# Substitutions in a minibinder against an RpiB/LacA/LacB family isomerase

The binder covers a surface of neighbouring helices and an adjoining loop on an RpiB/LacA/LacB family sugar-phosphate isomerase from Lachnospiraceae. This surface mixes a hydrophobic patch with charged side chains and exposed backbone. All structures and binding outcomes here come from computation, and none has been measured.

Target sequence: MKVVIGSDGAGFQLKEEIRRHLMETGHEVLDLGTRELEHALTYIKAADNVSQAVLEGRAERGIVFCGSGSGVAIVANKHKGIYCVPAESLWSACKARFINNANVLALGGSILGAAMARDMADIFLHTEFHGGAAPERAAVLENLLAEVKELEDQLF

Starting binder, 75 residues: QRRYRIEEAADIIALYLGDDDGDDPNSPESRKAKEKLIPEAQEFLERRLPSSGTATFSEVVKLLAEFARERRRRA

In silico complex, binder last:
Amino acid sequence: MKVVIGSDGAGFQLKEEIRRHLMETGHEVLDLGTRELEHALTYIKAADNVSQAVLEGRAERGIVFCGSGSGVAIVANKHKGIYCVPAESLWSACKARFINNANVLALGGSILGAAMARDMADIFLHTEFHGGAAPERAAVLENLLAEVKELEDQLF
Amino acid sequence: QRRYRIEEAADIIALYLGDDDGDDPNSPESRKAKEKLIPEAQEFLERRLPSSGTATFSEVVKLLAEFARERRRRA
Repeated sequence: MKVVIGSDGAGFQLKEEIRRHLMETGHEVLDLGTRELEHALTYIKAADNVSQAVLEGRAERGIVFCGSGSGVAIVANKHKGIYCVPAESLWSACKARFINNANVLALGGSILGAAMARDMADIFLHTEFHGGAAPERAAVLENLLAEVKELEDQLF
Repeated sequence: QRRYRIEEAADIIALYLGDDDGDDPNSPESRKAKEKLIPEAQEFLERRLPSSGTATFSEVVKLLAEFARERRRRA
């Protein structure tokens, strides 16, 4: 899968662990955040770069990193068509895809260990929107997402 | 690092797909949905993995996606 990633300085080390993991597990990785700590990007610029790449179709999914995960999530969600979820558990990383069809995951480099973050990235990238749900449940989730998109169109 | 036996992988698949209420993985509704899915997931994994087979978490989540697609085709 084509994945775009990006971090600020605080998220850089975790981003490097996830970058390596994604490459080793067969993903194409585009890194648009901090490339070296001596020239760190802000969380604002990193999340903006990732969000634009997803909107332009350069990647299917994005993963953004900062210290807590909250700042990059705020910035990503200022972009119409970006649905970013900050997650701190395997369950929430899964449900970001399953329930909400999120296209960007936000991770906190000061919150998560590398082993947990690798598993969260894997389940985020491989969980399908309402994947395996009964038809009635899938229809409910589709209708709720349509309402989110209608609200988004009204506001943006 | 960690590898999961078929039973463990089936439990993971059932946990993440068996959420009928959408919000509480420990509700009676979610437990009932998981219990219905476990034998299906186990039978699926027995077809995909050798009898002594194990899987990493990355492999389990790929198999989860395949299982979800297979169930969707049957529906």

At the start, binder helix 1 sets Y16 against target L90, W91, C94 and I123, and L17 against F98. Binder helix 3 runs along the target from D119 to the loop around E128 and G132. The starting design is the initial running best, and every substitution is made in the binder.

## F57Y and R72K

Predicted binding by the F57Y/R72K variant trails that of the running best. In helix 3, F57 rests against target L90, D119, D122 and I123, while R72 forms a salt bridge with E128 and a hydrogen bond to the F129 backbone. The variant cannot be placed reliably. An added hydroxyl may fit poorly at 57, or lysine may miss arginine's contacts. Both substitutions are dropped.

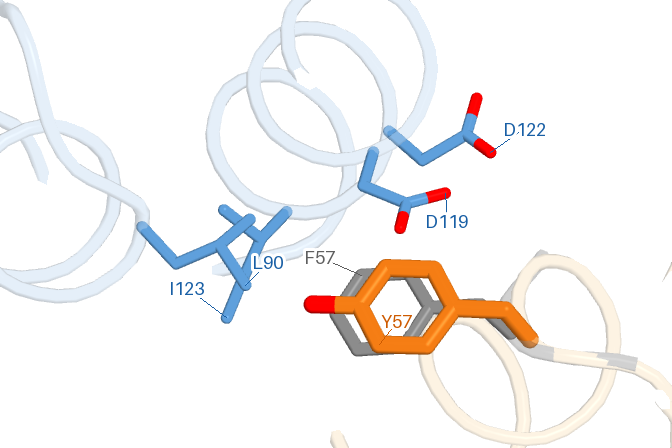
F57Y, with the variant overlaid on the earlier pose, beside target L90, D119, D122 and I123; close-ups show the old side chain in gray, the new in orange and target residues in blue. In every panel, a dashed line is a polar contact in that particular model; some don't hold up in repeat predictions, and the text doesn't count them.

## D19W and F57M

For the D19W/F57M variant, the interface with the target is predicted to bind worse, and neither change is kept. Tryptophan removes the charge that pairs binder loop residue D19 with target K95, and methionine swaps the flat ring at 57 for a flexible chain. Either could be responsible, and the model offers no dependable complex to examine.

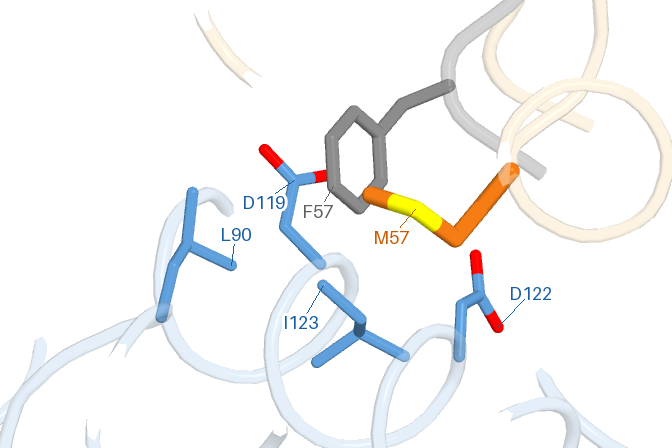
F57M beside target L90, D119, D122 and I123.

## A65R

The A65R variant is judged to bind better than the running best in the prediction, and takes its place. Alanine in helix 3 meets only target H126. Arginine hydrogen-bonds to H126 and extends to E128, an acidic neighbour that plausibly suits its positive charge. Helix 1 also adjusts: binder L15 gains contact with target L90, C94 and the K95 backbone, while Y16 loses L90, W91 and C94.

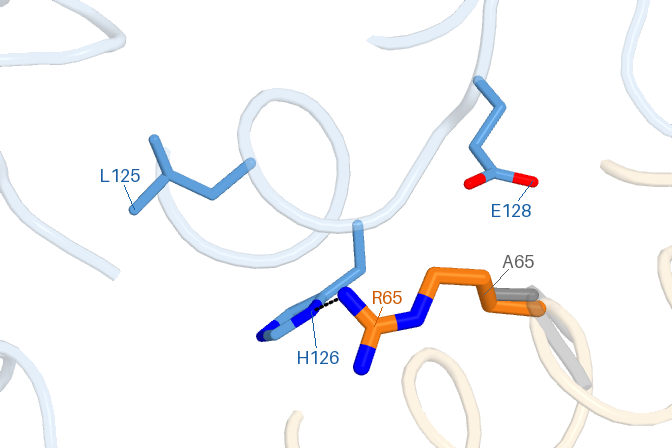
A65R with target L125, H126 and E128.

## D20T and R65A

Modelled binding by the D20T/R65A variant falls behind that of the running best. Back at alanine, position 65 only grazes target H126, and the helix 1 adjustment reverses. Binder loop residue D20 lightly touches target K95, I99 and R137, and threonine brushes only R137. Losing the arginine is the likelier cause, given the A65R result, though D20T may contribute. D20 and R65 stay.

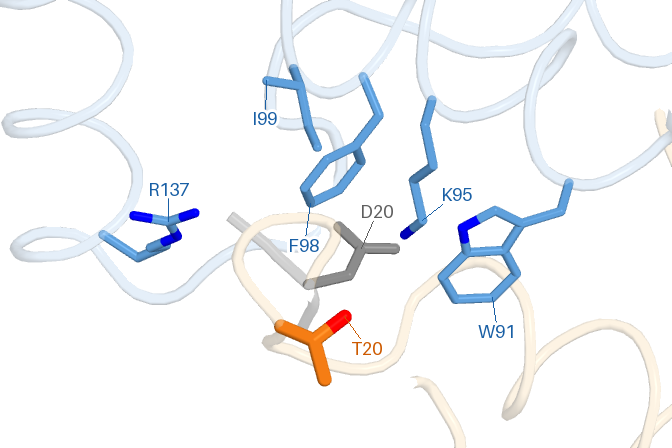
D20T near target W91, K95, F98, I99 and R137.

## V61I

For the V61I variant, the interface is expected to bind far worse, so valine stays. V61 in helix 3 lies against target D122, I123 and H126, and with isoleucine no convincing bound arrangement emerges. The side chain grows by just one carbon, which suggests very little room between the two helices here.

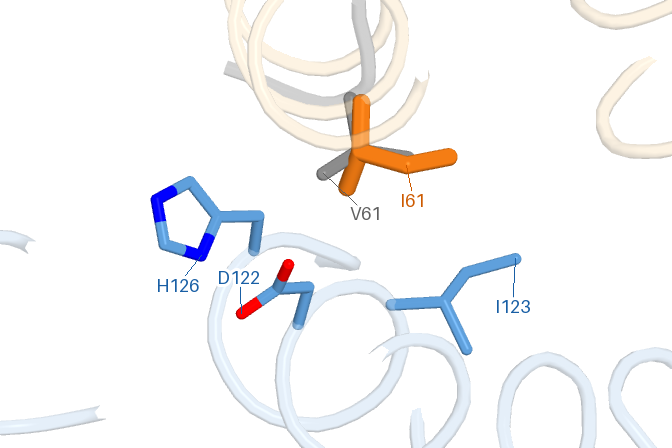
V61I facing target D122, I123 and H126.

## R71H and R72H

Against the running best, the R71H/R72H variant is judged worse in computed binding and is set aside. Near the end of helix 3, R71 hydrogen-bonds to the target G132 backbone and R72 pairs with E128. Histidine is shorter and mostly uncharged, so it probably replaces these contacts poorly, although the variant's placement is too uncertain to tell.

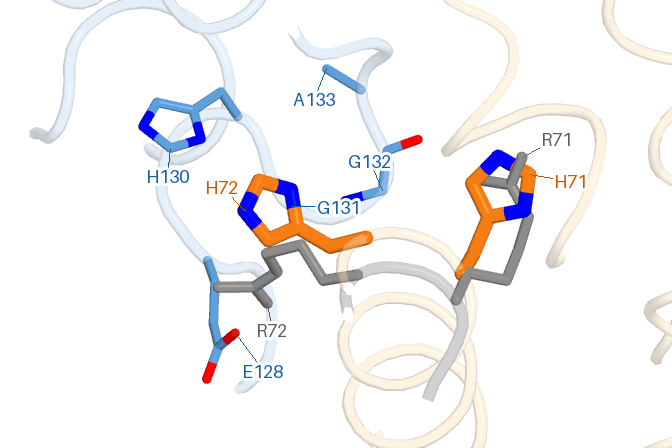
R71H and R72H along target E128, H130, G131, G132 and A133.

## Q1E and V61I

Predicted binding by the Q1E/V61I variant falls far short of the running best, again without a trustworthy complex. Q1, at the binder's N-terminus, has no lasting contact with the target. V61I alone already gives a large loss, so crowding against target D122, I123 and H126 could explain the result by itself. Neither substitution is kept.

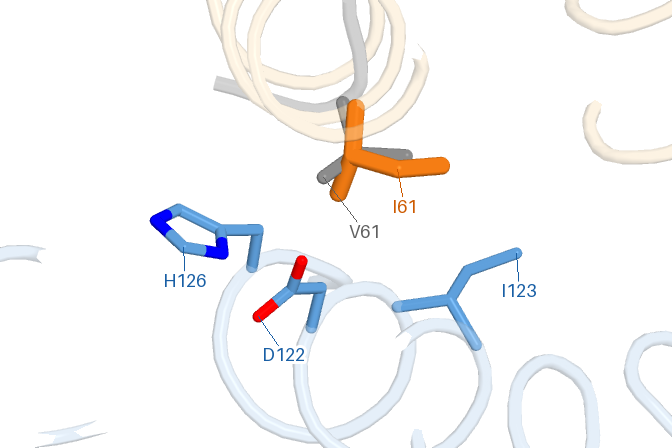
V61I against target D122, I123 and H126.

## D20G and F57Y

For the D20G/F57Y variant, the modelled interface binds far worse, and the pair is discarded. Glycine removes D20's light contacts with target K95, I99 and R137 and may loosen the binder loop. Tyrosine again adds a hydroxyl near target L90 and I123. No reliable placement results, and the failure of both F57Y variants casts suspicion on tyrosine without isolating it.

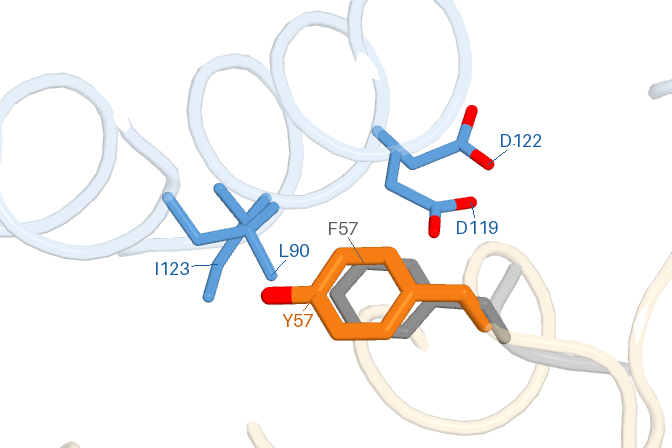
F57Y beside target L90, D119, D122 and I123, with the variant overlaid on the earlier pose.

## V61A and A75Q

The V61A/A75Q variant is judged far better in predicted binding and becomes the running best. A61 keeps target D122 and H126 but gives up I123. At the binder's C-terminus, where alanine has no steady contact, Q75 reaches target P135. Binder Y16 also recovers L90, W91 and C94 as L15 loses its contacts. A smaller residue at 61 may let helix 3 seat more comfortably, but this variant cannot apportion the gain.

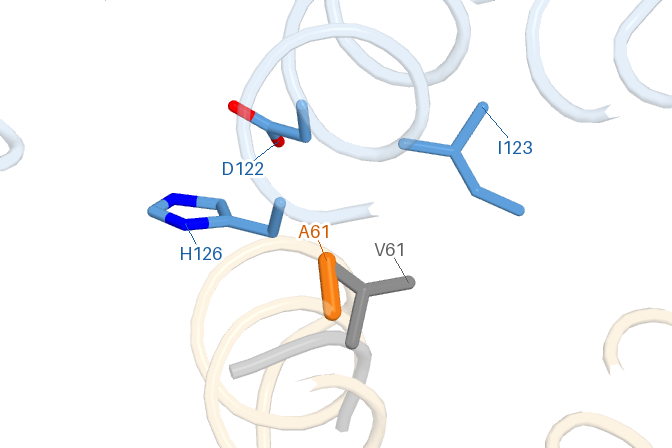
V61A with target D122, I123 and H126.

## Y16V

Computed binding by the Y16V variant trails that of the running best, so tyrosine stays. Valine keeps target C94 and the backbone hydrogen bond to K95, but loses L90, W91 and I123. It seems too short to span the hydrophobic patch, and a new contact between binder P25 and target W91 does not make up the difference.

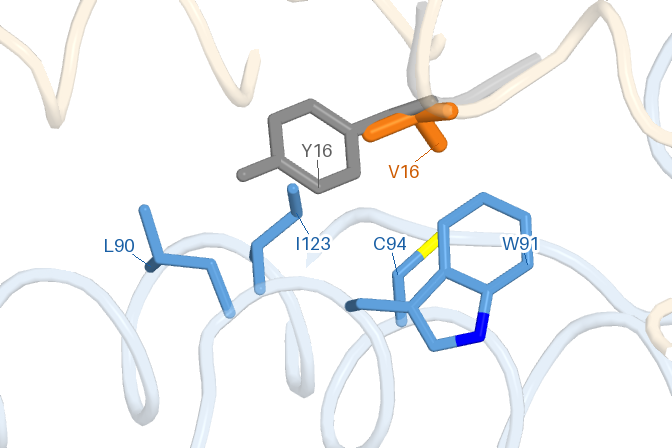
Y16V at target L90, W91, C94 and I123.

## Y16L

For the Y16L variant, the interface is predicted to bind better, and leucine is carried forward. It retains tyrosine's contacts with target L90, W91, C94, I123 and K95, while binder A61 gains I123. Leucine apparently has enough reach with less bulk, so the patch needs no aromatic ring here. The gain comes despite lost hydrogen bonds from binder S58 to target H21 and from binder K62 to the T25 backbone.

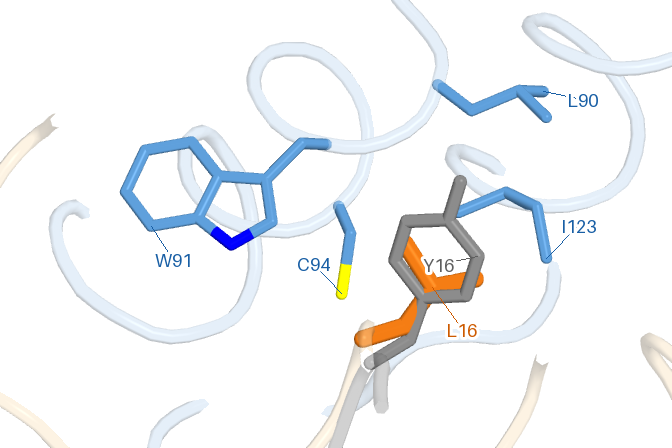
Y16L at target L90, W91, C94 and I123.

## F57N

Compared with the running best, the F57N variant is judged far worse in modelled binding and is dropped. The model finds no credible complex once a small polar amide replaces the ring lying on target L90, D119, D122 and I123. This substitution stands alone, so position 57 clearly matters. With the tyrosine and methionine variants, it suggests a preference for a flat, wholly nonpolar side chain.

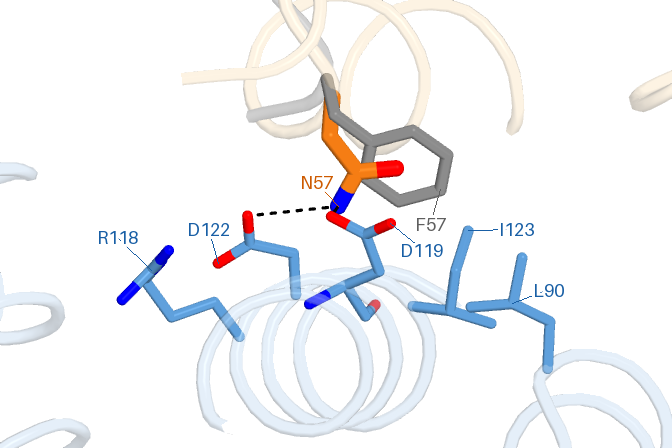
F57N among target L90, R118, D119, D122 and I123.

## D24N and A68E

Predicted binding by the D24N/A68E variant lies far below that of the running best, and both changes are rejected. Binder loop position 24 makes no steady target contact with either residue. In helix 3, E68 still meets target G131, as alanine does, but brings a negative charge close to target E128. Repulsion is the likely cause, outweighing new contacts from binder Q75 to G132 and A134.

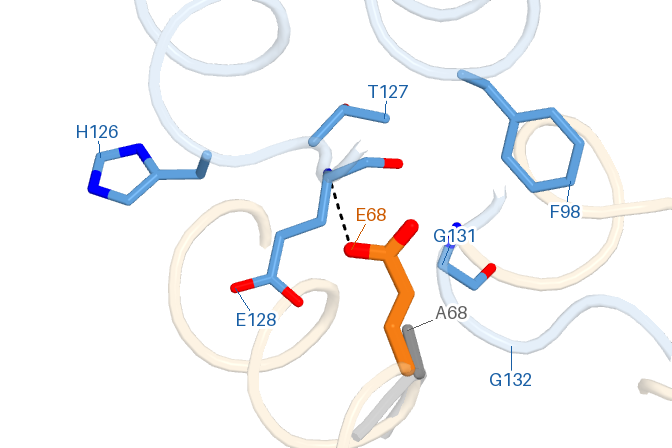
A68E near target F98, H126, T127, E128, G131 and G132.

## Q75S

For the Q75S variant, the interface is expected to bind about the same, and glutamine stays. Serine keeps target P135 but loses the hydrogen bond Q75 now makes to the A133 backbone. Contacts from binder G18 to target K95 and from binder D19 to R137 also lapse. This tolerance at the terminus hints that V61A supplies most of the earlier joint gain.

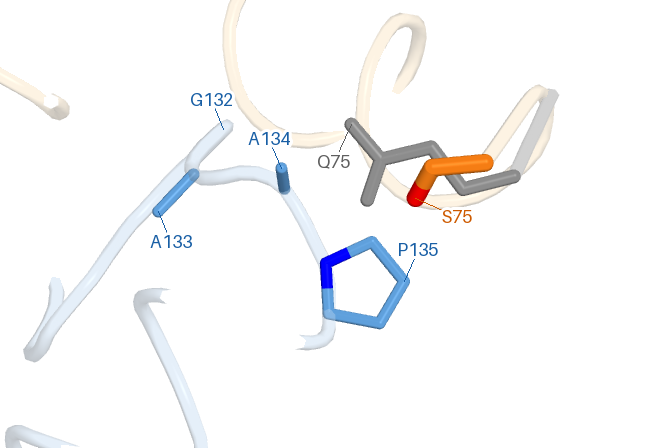
Q75S beside target G132, A133, A134 and P135.

## S58V

The S58V variant is judged far worse than the running best in computed binding and is not kept. S58 in helix 3 hydrogen-bonds to target D122. Valine has no hydroxyl and would put a nonpolar group against that carboxylate, a plausible reason why the variant has no well-defined bound position.

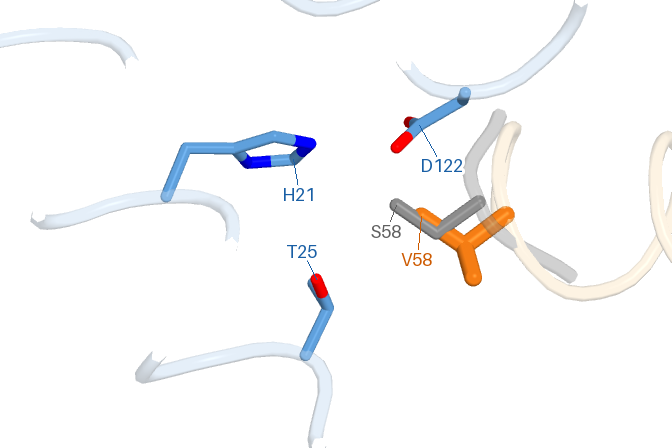
S58V near target H21, T25 and D122, with the variant overlaid on the earlier pose.

## D21G and S58T

Predicted binding by the D21G/S58T variant surpasses that of the running best, and both substitutions are carried forward. T58 preserves the hydrogen bond to target D122 and adds close contact with T25 and D122. Binder loop position 21 only skims target R137 before and after, while binder D20 loses a backbone hydrogen bond to R137. Threonine resembles valine in shape, so the hydroxyl looks important, though D21G may share the credit.

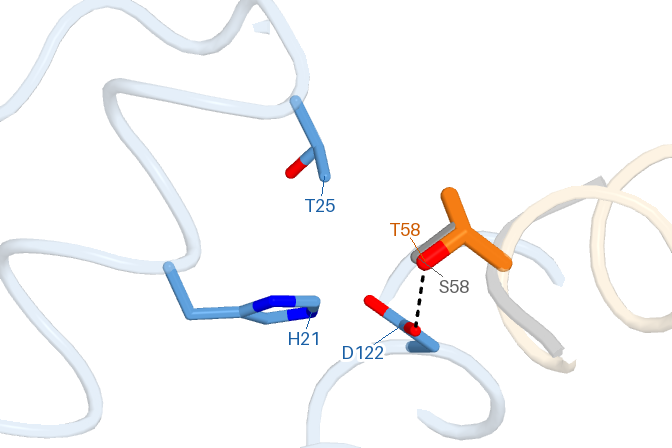
S58T with target H21, T25 and D122.

## A61I

For the A61I variant, the modelled interface binds far worse, and alanine stays. Isoleucine touches the same target residues, D122, I123 and H126, but binder L16 loses L90 and W91, and binder F57 loses D122. The larger side chain appears to prop the binder away from the surface, a cost that new hydrogen bonds from binder R72 to target H130 do not offset.

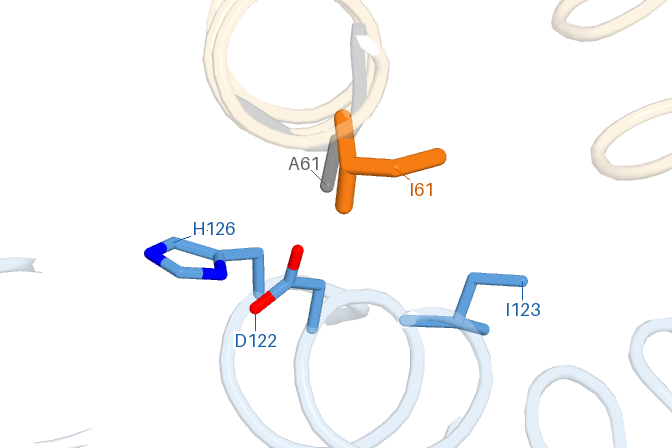
A61I against target D122, I123 and H126.

## I12L and L15F

The I12L/L15F variant is judged about equivalent to the running best in predicted binding, so it is not adopted. In helix 1, I12 has no steady target contact and L12 just brushes L90. F15 settles against target W91, which L15 only grazes. These added contacts at the rim of the patch appear to contribute little.

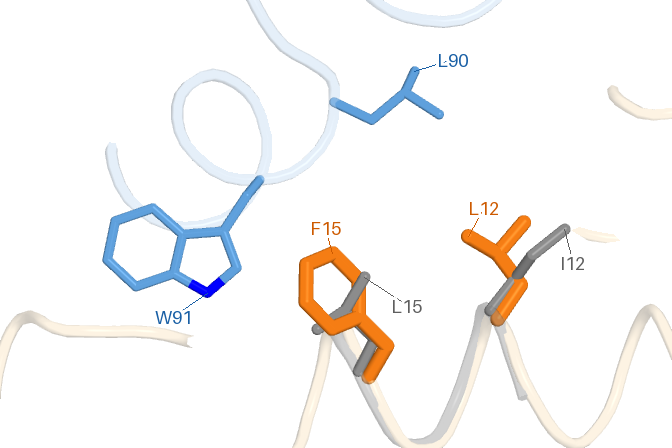
I12L and L15F near target L90 and W91.

## What this target wants from a binder

The best design overall is the D21G/S58T variant, which also carries Y16L, V61A, A65R and A75Q. It is predicted to bind far better than the start, with a confidently modelled interface.

Final sequence: QRRYRIEEAADIIALLLGDDGGDDPNSPESRKAKEKLIPEAQEFLERRLPSSGTATFTEVAKLLREFARERRRRQ

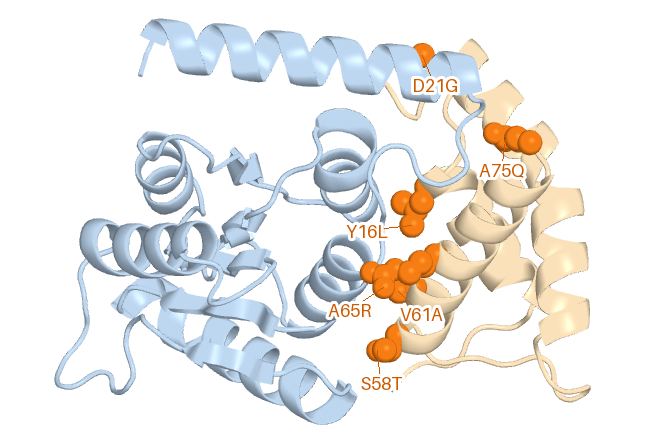
The whole final complex, with the target in pale blue, the binder in pale orange and side chains that differ from the start as orange spheres.

The predictions favor a closely fitted hydrophobic centre. Leucine at binder position 16 spans target L90, W91, C94 and I123, and phenylalanine at 57 covers L90 and I123 from helix 3. Position 61, facing D122, I123 and H126, does best in the designs with alanine. Next to it, position 58 favors serine or threonine, whose hydroxyl can bond to target D122.

Around that centre, the predictions favor complementary charge. Binder R65 engages target L125, H126 and E128, while R69 and R72 form salt bridges with E128 and R71 bonds to the G132 backbone. Binder D19 ends up paired with target R137. Positions 12, 15 and 75 seem tolerant of the changes tried.

The predictions argue against isoleucine at 61, valine at 16 or 58, and asparagine at 57. With less certainty, because these changes come in pairs, they also disfavor other replacements for F57, the loss of arginines at 71 and 72, and a negative charge at 68 beside target E128.